The target is the Fe/S biogenesis protein NfuA from Tautonia, or a domain of it: MSQPDPCTSSGPGPDLRARIEEVLDQSVRPELRADGGDVELVGIDDDCIVQIRLSGACQGCSSAAIALTFQIEATVKDRIPEVRFLEPVP

The starting design is a 90-residue minibinder: SNEEKLIRKIKSFFYYVKRMAEFVSKKRIEKQKDMLISIAEELMSEIENMPTKSEELLKYGDDLSEIKEMLSSGEIDMEELLKVLDEILQ

Predicted complex (target, then binder):
């Protein structure tokens, strides 16, 4: 059984970015800001990879940034199942 | 505990590599491989620096070494990489 791919060959649907921003604001940023960090949604590329930039205590591309990115991804996918992969960028 | 936190980072790294291999092209993984190798080495060093090491942590150290070697090969065998990561993360 397969599901339709909401992220077509030319990129995500027109409101996917806004939906991701809403999930980040509601479910991710309050926790990050409490720990002195934050997250920026940089964009969604043509492969439907969601690019985020972490700031504060977890910025950069380290083992800590990867761990946090996975946690954020899980939160986003719980609300937006068509999101498949988040990538931290510098 | 410090060991539990390290194991969580290690598992997050394995999940990240697995999801990257599932959802992005081999060409993109090859562009990222030096970063991935560096993170594996960071985690292996953190294991070496633990004052005591459980059998679980030592097993993950061996797993990290295996993933690092696979990423370091001249041409990454994506099918084998996914198989190994699935076995690690069962």
């Amino acid at each position: 059984m397969s599901q339709p791919d909401p992220c077509t060959s030319s990129g995500p649907g027109p409101d996917l970015r806004a939906r991701i921003e809403e999930v980040l604001d509601q479910s991710v940023r309050p926790e990050l800001r409490a720990d002195g960090g934050d997250v920026e949604l940089v964009g969604i590329d043509d492969d439907c990879i969601v690019q985020i930039r972490l700031s504060g205590a977890c910025q950069g591309c380290s083992s800590a940034a990867i761990a946090l990115t996975f946690q954020i991804e899980a939160t986003v996918k719980d609300r937006i199942p068509e999101v498949r992969f988040l990538e931290p960028v510098p | 505990s410090n060991e539990e936190k390290l194991i969580r980072k290690i598992k997050s790294f394995f999940y990240y590599v697995k999801r990257m291999a599932e959802f992005v092209s081999k060409k993109r993984i090859e562009k990222q491989k030096d970063m991935l190798i560096s993170i594996a080495e960071e985690l292996m060093s953190e294991i070496e620096n633990m004052p005591t090491k459980s059998e679980e942590l030592l097993k993950y150290g061996d797993d990290l070494s295996e993933i690092k070697e696979m990423l370091s090969s001249g041409e990454i065998d994506m099918e084998e990489l996914l198989k190994v990561l699935d076995e690690i993360l069962q």

The site on the target combines a helical face, running from Ser62 to Glu73, with neighboring strands and loops that carry Asp45, Ile49 and the stretch from Arg84 to Pro90. The binder meets it mainly through its first two helices. All structures and effects on binding here come from computation rather than experiment. Each trial makes replacements in the binder and is compared with the baseline, the best design up to that point.

The first trial changes Tyr16 to Trp and Phe23 to Met. Tyr16 rests on the target's Ile66, Phe85 and Pro88, and Phe23 on its Arg84. The predicted consequence is preserved binding, and the baseline stays. Trp16 keeps the target's Ile66 but otherwise shifts to Phe70 and Glu87, while the Met23 backbone hydrogen-bonds to Arg84. The pair seems to trade contacts without gaining anything.

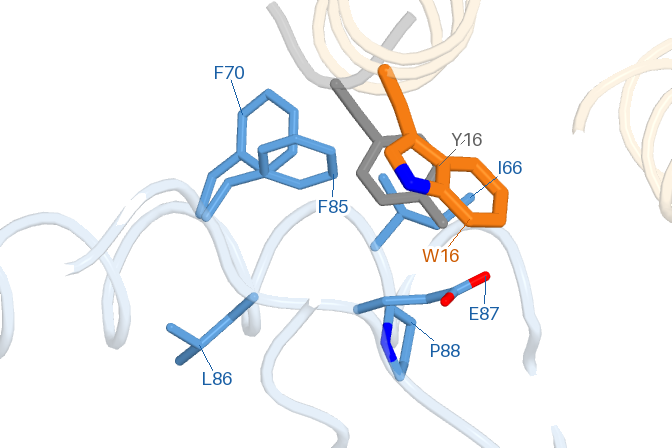
Tyr16 to Trp near the target's Ile66, Phe70 and Pro88, with the old side chain gray, the new one orange and target residues blue. Each close-up shows one of several predicted models, with close polar atoms joined by dashes; the discussion ignores those that don't recur across predictions.

The next trial changes Arg28 to Ile. This helix 2 arginine forms salt bridges with the target's Asp45, Asp47 and Glu87 and leans on Ile49. Owing to the replacement, the modelled complex weakens, and no reliable pose emerges. Isoleucine cannot pair with carboxylates, so the likely cost is an acidic patch left without its positive partner.

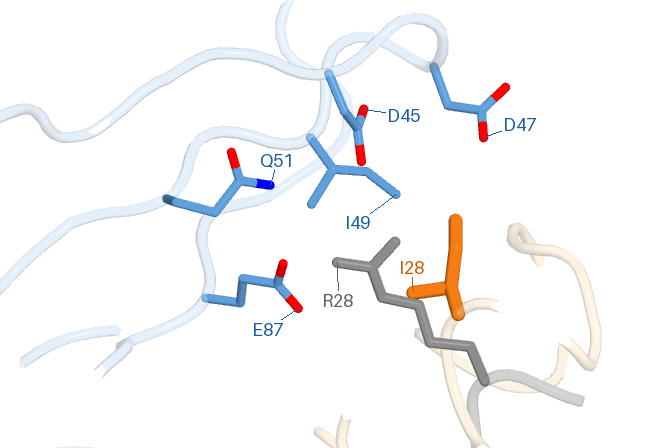
Arg28 to Ile beside the target's Asp45, Asp47, Ile49 and Glu87.

Phe23 to Ile is then combined with Glu42 to Asp. Phe23 lies against the target's Arg84, and Glu42 hydrogen-bonds to its Ser63. The expected outcome is a destabilized complex, with the binder's placement uncertain. Aspartate keeps the charge but may be too short to reach the serine, although the isoleucine could also be responsible.

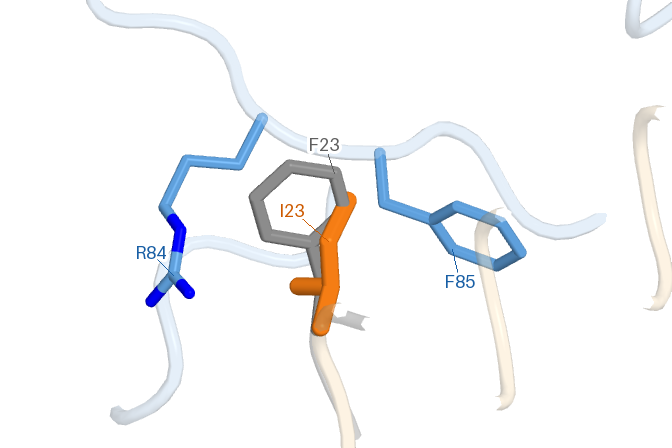
Phe23 to Ile next to the target's Arg84 and Phe85.

Glu42 to Pro tests the same partner of the target's Ser63 on its own. Our model estimates that it diminishes binding, and finds no convincing pose. Proline lacks the hydrogen-bonding carboxylate and may also bend helix 2.

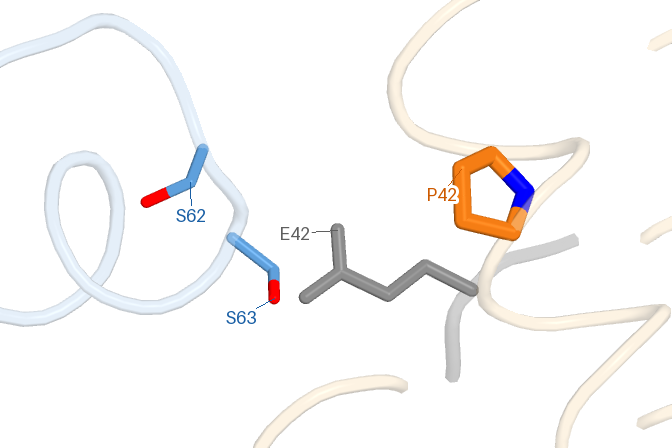
Glu42 to Pro opposite the target's Ser62 and Ser63.

Tyr15 to Asp, Arg28 to Asn and Leu43 to Asn come together. The old residues touch, respectively, the target's Phe70, its acidic patch and its Ser63. The binder bearing them is predicted to stick far worse than the baseline, and its position is unresolved. Losing the arginine's charge probably hurts again, and small polar groups may serve poorly at the packing positions, but the effects cannot be separated.

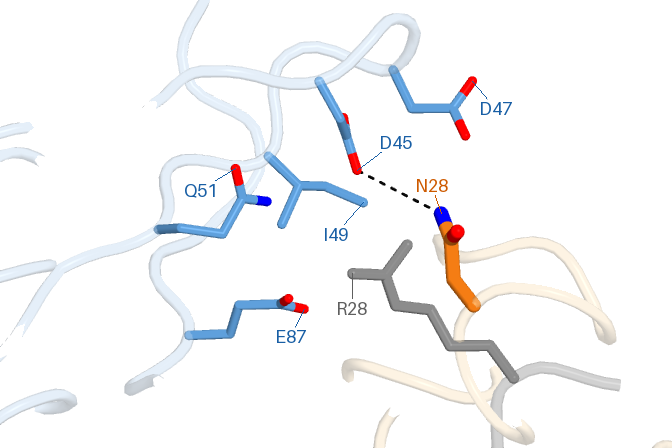
Arg28 to Asn facing the target's Asp45, Asp47 and Glu87.

Ile39 to Trp alters a helix 2 residue that sits against the target's Ser62, Ser63 and Ile66. The bottom line is much poorer predicted binding, without a dependable pose. The helices approach closely here, and the large indole ring probably has nowhere to go.

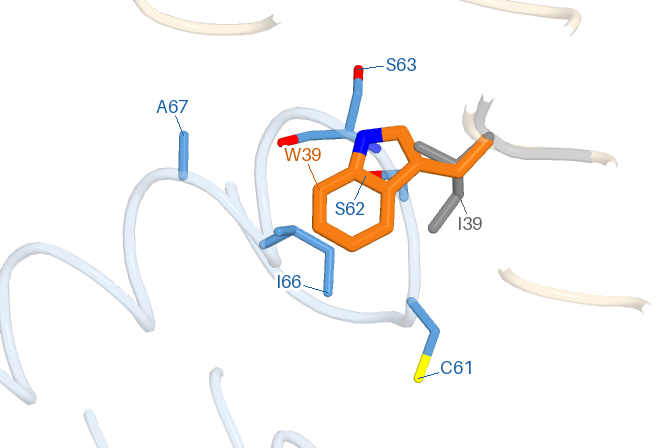
Ile39 to Trp, overlaid on the earlier pose, by the target's Ser62, Ser63 and Ile66.

The following trial pairs Tyr15 to Leu with Ile39 to Ala. Tyr15 touches the target's Phe70, and Ile39 the serines and Ile66. The computed consequence is strengthened binding, and this design becomes the baseline. Leu15 still covers Phe70. Ala39 keeps both serines but releases Ile66, which the binder's Met35 takes up, and the binder's Glu42 gains the target's Cys61. A smaller residue at 39 may let helix 2 settle closer, consistent with the tryptophan result, though the leucine may share the credit.

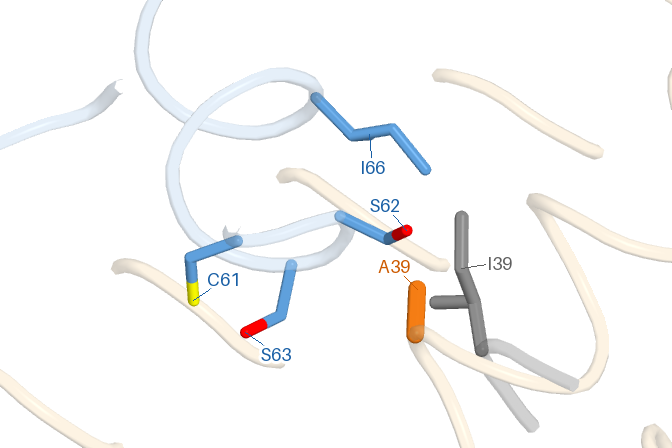
Ile39 to Ala against the target's Ser62, Ser63 and Ile66.

Gln32 to Glu and Glu42 to Arg are tried next. In the new baseline, Gln32 hydrogen-bonds to the target's Glu87, while Glu42 bonds to the backbone of its Ser62 and Ser63 and to the Ser63 side chain. Owing to this pair, the predicted complex weakens greatly and has no settled arrangement. Glu32 would face a like charge, and Arg42 cannot accept the hydrogen bonds that backbone amides offer a carboxylate. Either could explain the loss.

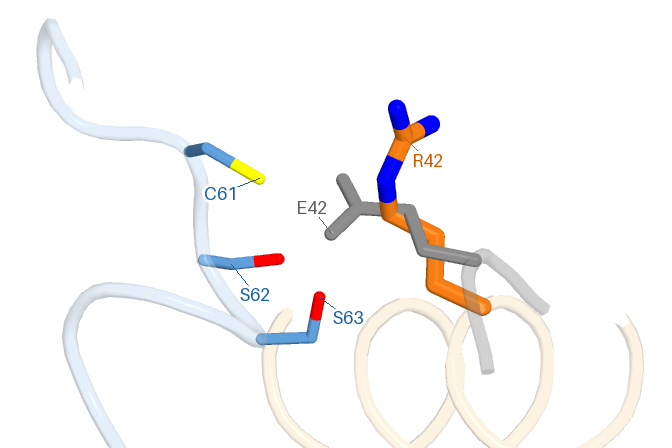
Glu42 to Arg near the target's Cys61, Ser62 and Ser63.

Arg19 to Pro comes with Phe23 to Gly. Arg19 forms a salt bridge with the target's Glu73 and lies across Phe70 and Phe85, whereas Phe23 only grazes Arg84. The modelled outcome leaves the complex essentially unchanged, and neither replacement is kept. Pro19 retains Phe85 alone, and Gly23 makes no lasting contact. The binder's Arg28 gives up Asp45 but reaches the target's Phe85 and Leu86 backbone, which may compensate. The Glu73 bridge appears dispensable in this setting.

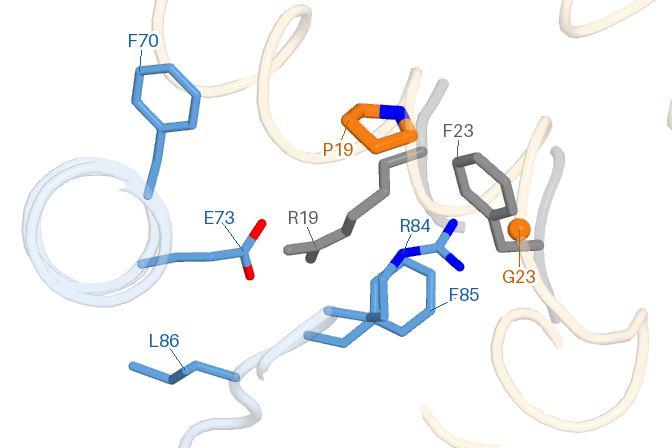
Arg19 to Pro and Phe23 to Gly, with the target's Phe70, Glu73, Arg84 and Phe85.

Another trial combines Ser12 to Ala, Ser65 to Lys and Leu85 to Ala. Ser12 touches the target's Ala67 and Phe70; the others, in binder helices 3 and 4, have no regular target contact. Our model estimates that the set boosts binding, and all are carried forward. Ala12 keeps the same partners, and the binder's Gln32 gains a hydrogen bond to the target's Pro88 backbone. Alanine plausibly suits this nonpolar spot and favors the helix, but the distant replacements may contribute indirectly.

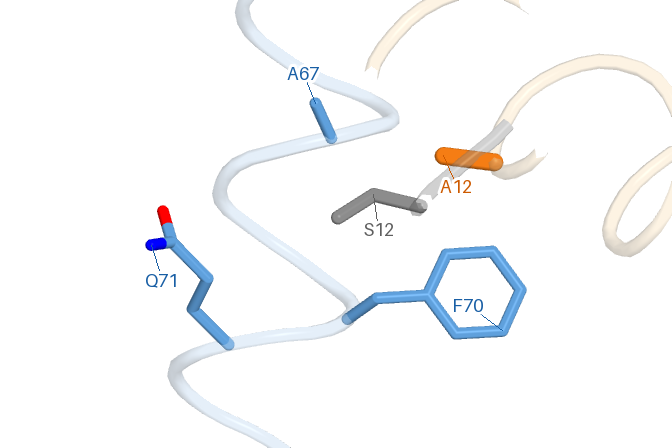
Ser12 to Ala beside the target's Ala67 and Phe70.

Met20 to Lys changes a helix 1 residue that only brushes the target's Glu87. The binder bearing it is expected to stick about as well as the baseline, which stands. Lys20 forms a salt bridge with Glu87 and rests on Phe85. The new bridge may merely repay the cost of drawing charged groups out of water.

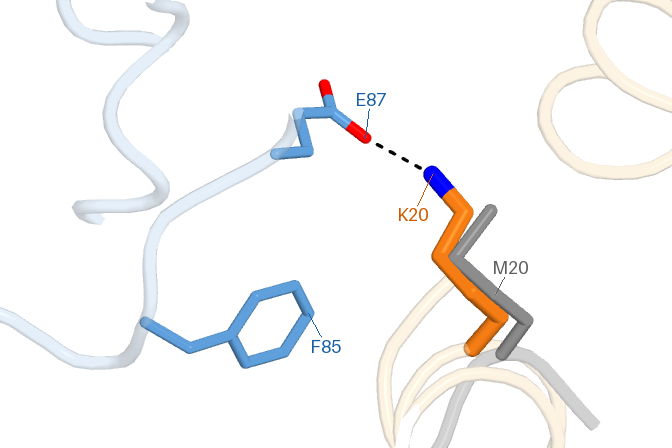
Met20 to Lys near the target's Phe85 and Glu87.

Ala12 to Pro and Leu15 to Ile follow. Both old residues touch the target's Phe70, and Ala12 also meets Ala67. The bottom line is that predicted binding is unaffected, so the baseline remains. The new residues keep the same contacts, suggesting that this surface accepts nonpolar side chains of somewhat different shapes.

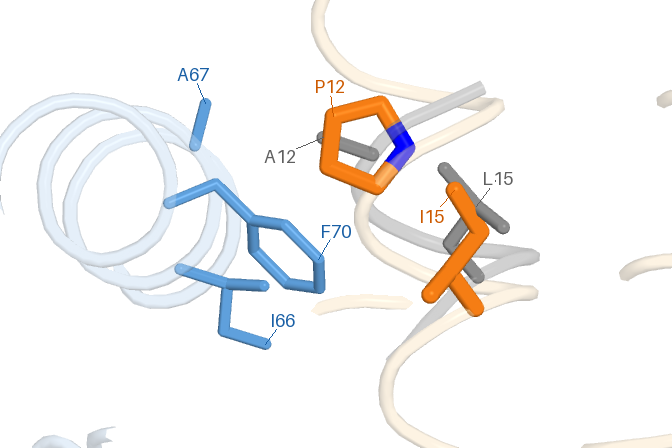
Ala12 to Pro and Leu15 to Ile against the target's Ala67 and Phe70.

Tyr16 to Asn replaces a ring that now contacts the target's Ile66, Phe70 and Pro88. The predicted consequence is strengthened binding, and the variant becomes the baseline. Asn16 keeps Ile66 and Phe70 but leaves Pro88. The binder's Arg19 gains a hydrogen bond to the target's Leu86 backbone, while its Gln32 exchanges the Pro88 bond for contact with Pro90. Removing the ring may let these neighbors seat better against the target's strand.

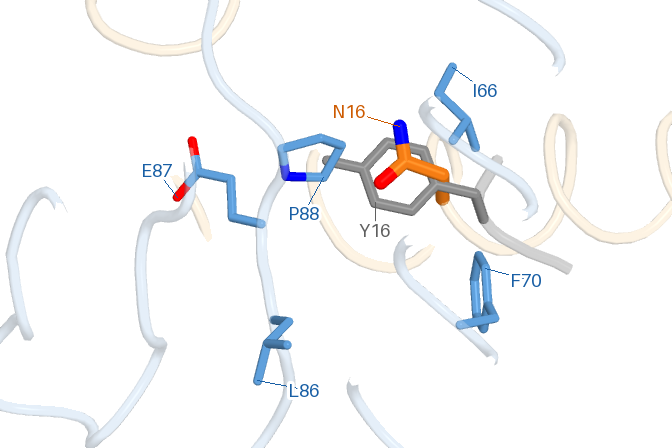
Tyr16 to Asn among the target's Ile66, Phe70, Leu86 and Pro88.

Asn16 to Phe is paired with Leu43 to Phe. Asn16 touches the target's Ile66 and Phe70, and Leu43 its Ser63. Owing to these replacements, the computed complex weakens. Phe16 spreads over the target's Ile66, Phe85, Glu87 and Pro88, and Phe43 stays on Ser63, but the binder loses the Arg19 bond to Leu86 and the Gln32 contact with Pro90. A ring at 16 seems to undo the previous rearrangement, though Phe43 may also cost something.

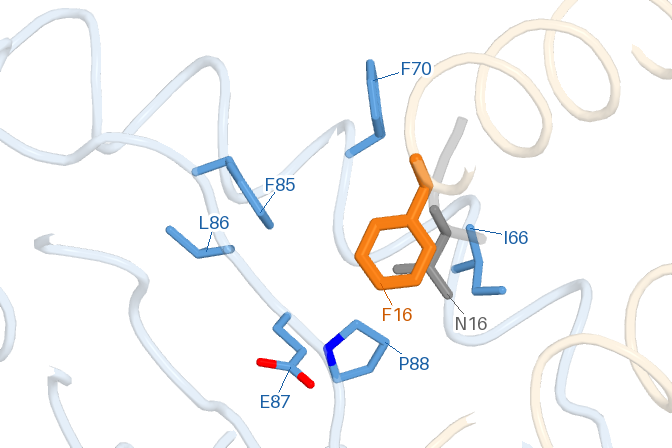
Asn16 to Phe with the target's Ile66, Phe85, Glu87 and Pro88.

Asp34 to Pro affects a helix 2 position with no persistent target contact. The expected outcome leaves the complex about as stable as before, and the replacement is dropped. Pro34 also stays clear of the target, though the binder's Gln32 no longer packs against Glu87 or Pro90. Any local distortion appears to be tolerated.

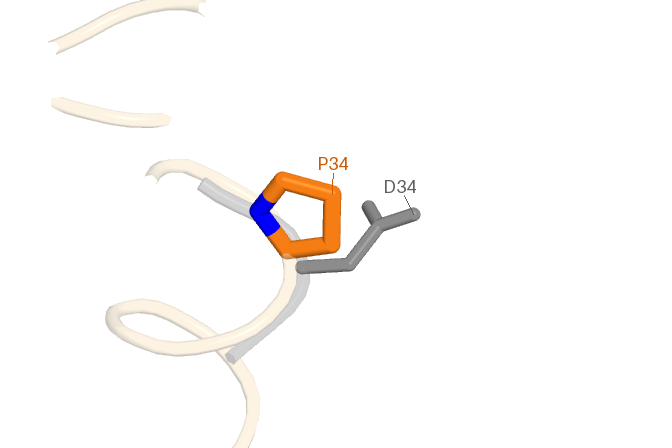
Asp34 to Pro, with no target residue close enough to draw.

Ala12 to Ser, Arg19 to Ser and Val24 to Ala are tried together. Ala12 meets the target's Ala67 and Phe70; Arg19 engages Phe70, Glu73, Phe85 and the Leu86 backbone; and the loop residue Val24 skims Ile49, Phe85 and Glu87. Our model estimates sharply diminished binding and cannot place the binder with confidence. Arg19 may matter more now that it bonds to Leu86, but proline was tolerated there earlier, so the loss cannot be pinned on it alone.

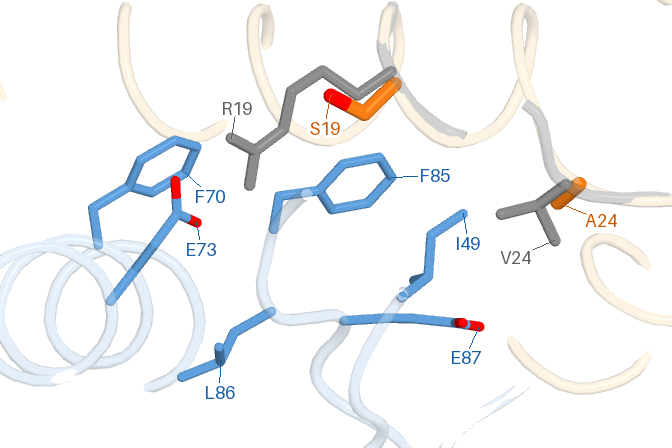
Arg19 to Ser and Val24 to Ala, overlaid on the earlier pose, near the target's Phe70, Glu73, Phe85 and Leu86.

Phe23 to Lys comes with Lys59 to Arg and Glu75 to Lys. Phe23 now rests on the target's Phe85, while the other positions, in binder helix 3 and a loop, make no sustained contact. The binder bearing these is predicted to stick far worse than the baseline. Lys23 keeps Phe85 and makes a backbone hydrogen bond to Arg84, while the binder's Ala12 loses the target's Phe70. A positive charge near Arg84 may be unfavorable, but the contacts do not explain so large a drop.

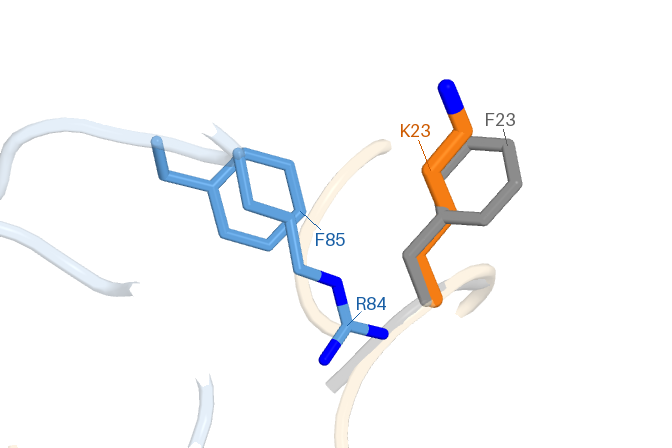
Phe23 to Lys by the target's Arg84 and Phe85, with the old binder overlaid on the new pose.

The best design overall carries Ser12 to Ala, Tyr15 to Leu, Tyr16 to Asn, Ile39 to Ala, Ser65 to Lys and Leu85 to Ala. It is predicted to bind far better than the start, with a confidently modelled interface.

Its sequence is: SNEEKLIRKIKAFFLNVKRMAEFVSKKRIEKQKDMLISAAEELMSEIENMPTKSEELLKYGDDLKEIKEMLSSGEIDMEELLKVADEILQ

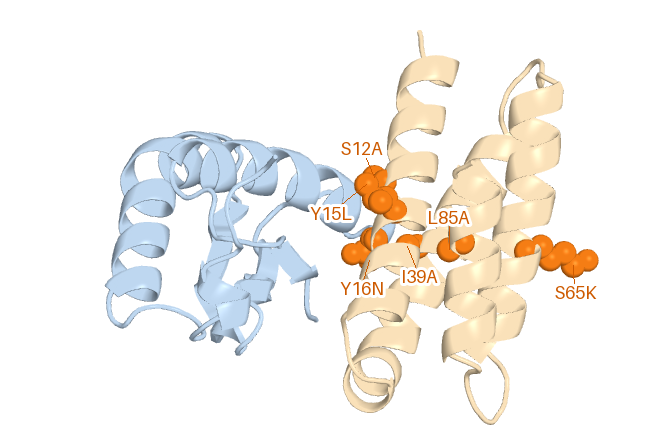
The whole final complex, with the target pale blue, the binder pale orange and side chains that differ from the start as orange spheres.

For this target, the predictions favor compact packing held between polar anchors. One anchor is the binder's Arg28, facing the target's Asp45 and Glu87; the other is Glu42, hydrogen-bonded at Ser62 and Ser63. Every variant that replaces either fares worse. Against the target's helix, the predictions favor small or moderate nonpolar residues at binder positions 12 and 15, asparagine over an aromatic ring at 16, and a small residue at 39, with Leu43 alongside. The binder's Arg19, Gln32 and Met35 cover the target's Phe85 to Pro90 stretch and are sensible to keep, although Arg19 is not always required. Above all, the models argue against bulk at 39, loss of the positive charge at 28 and proline at 42, and they give no reason to expect that an extra salt bridge or a larger ring will by itself improve binding.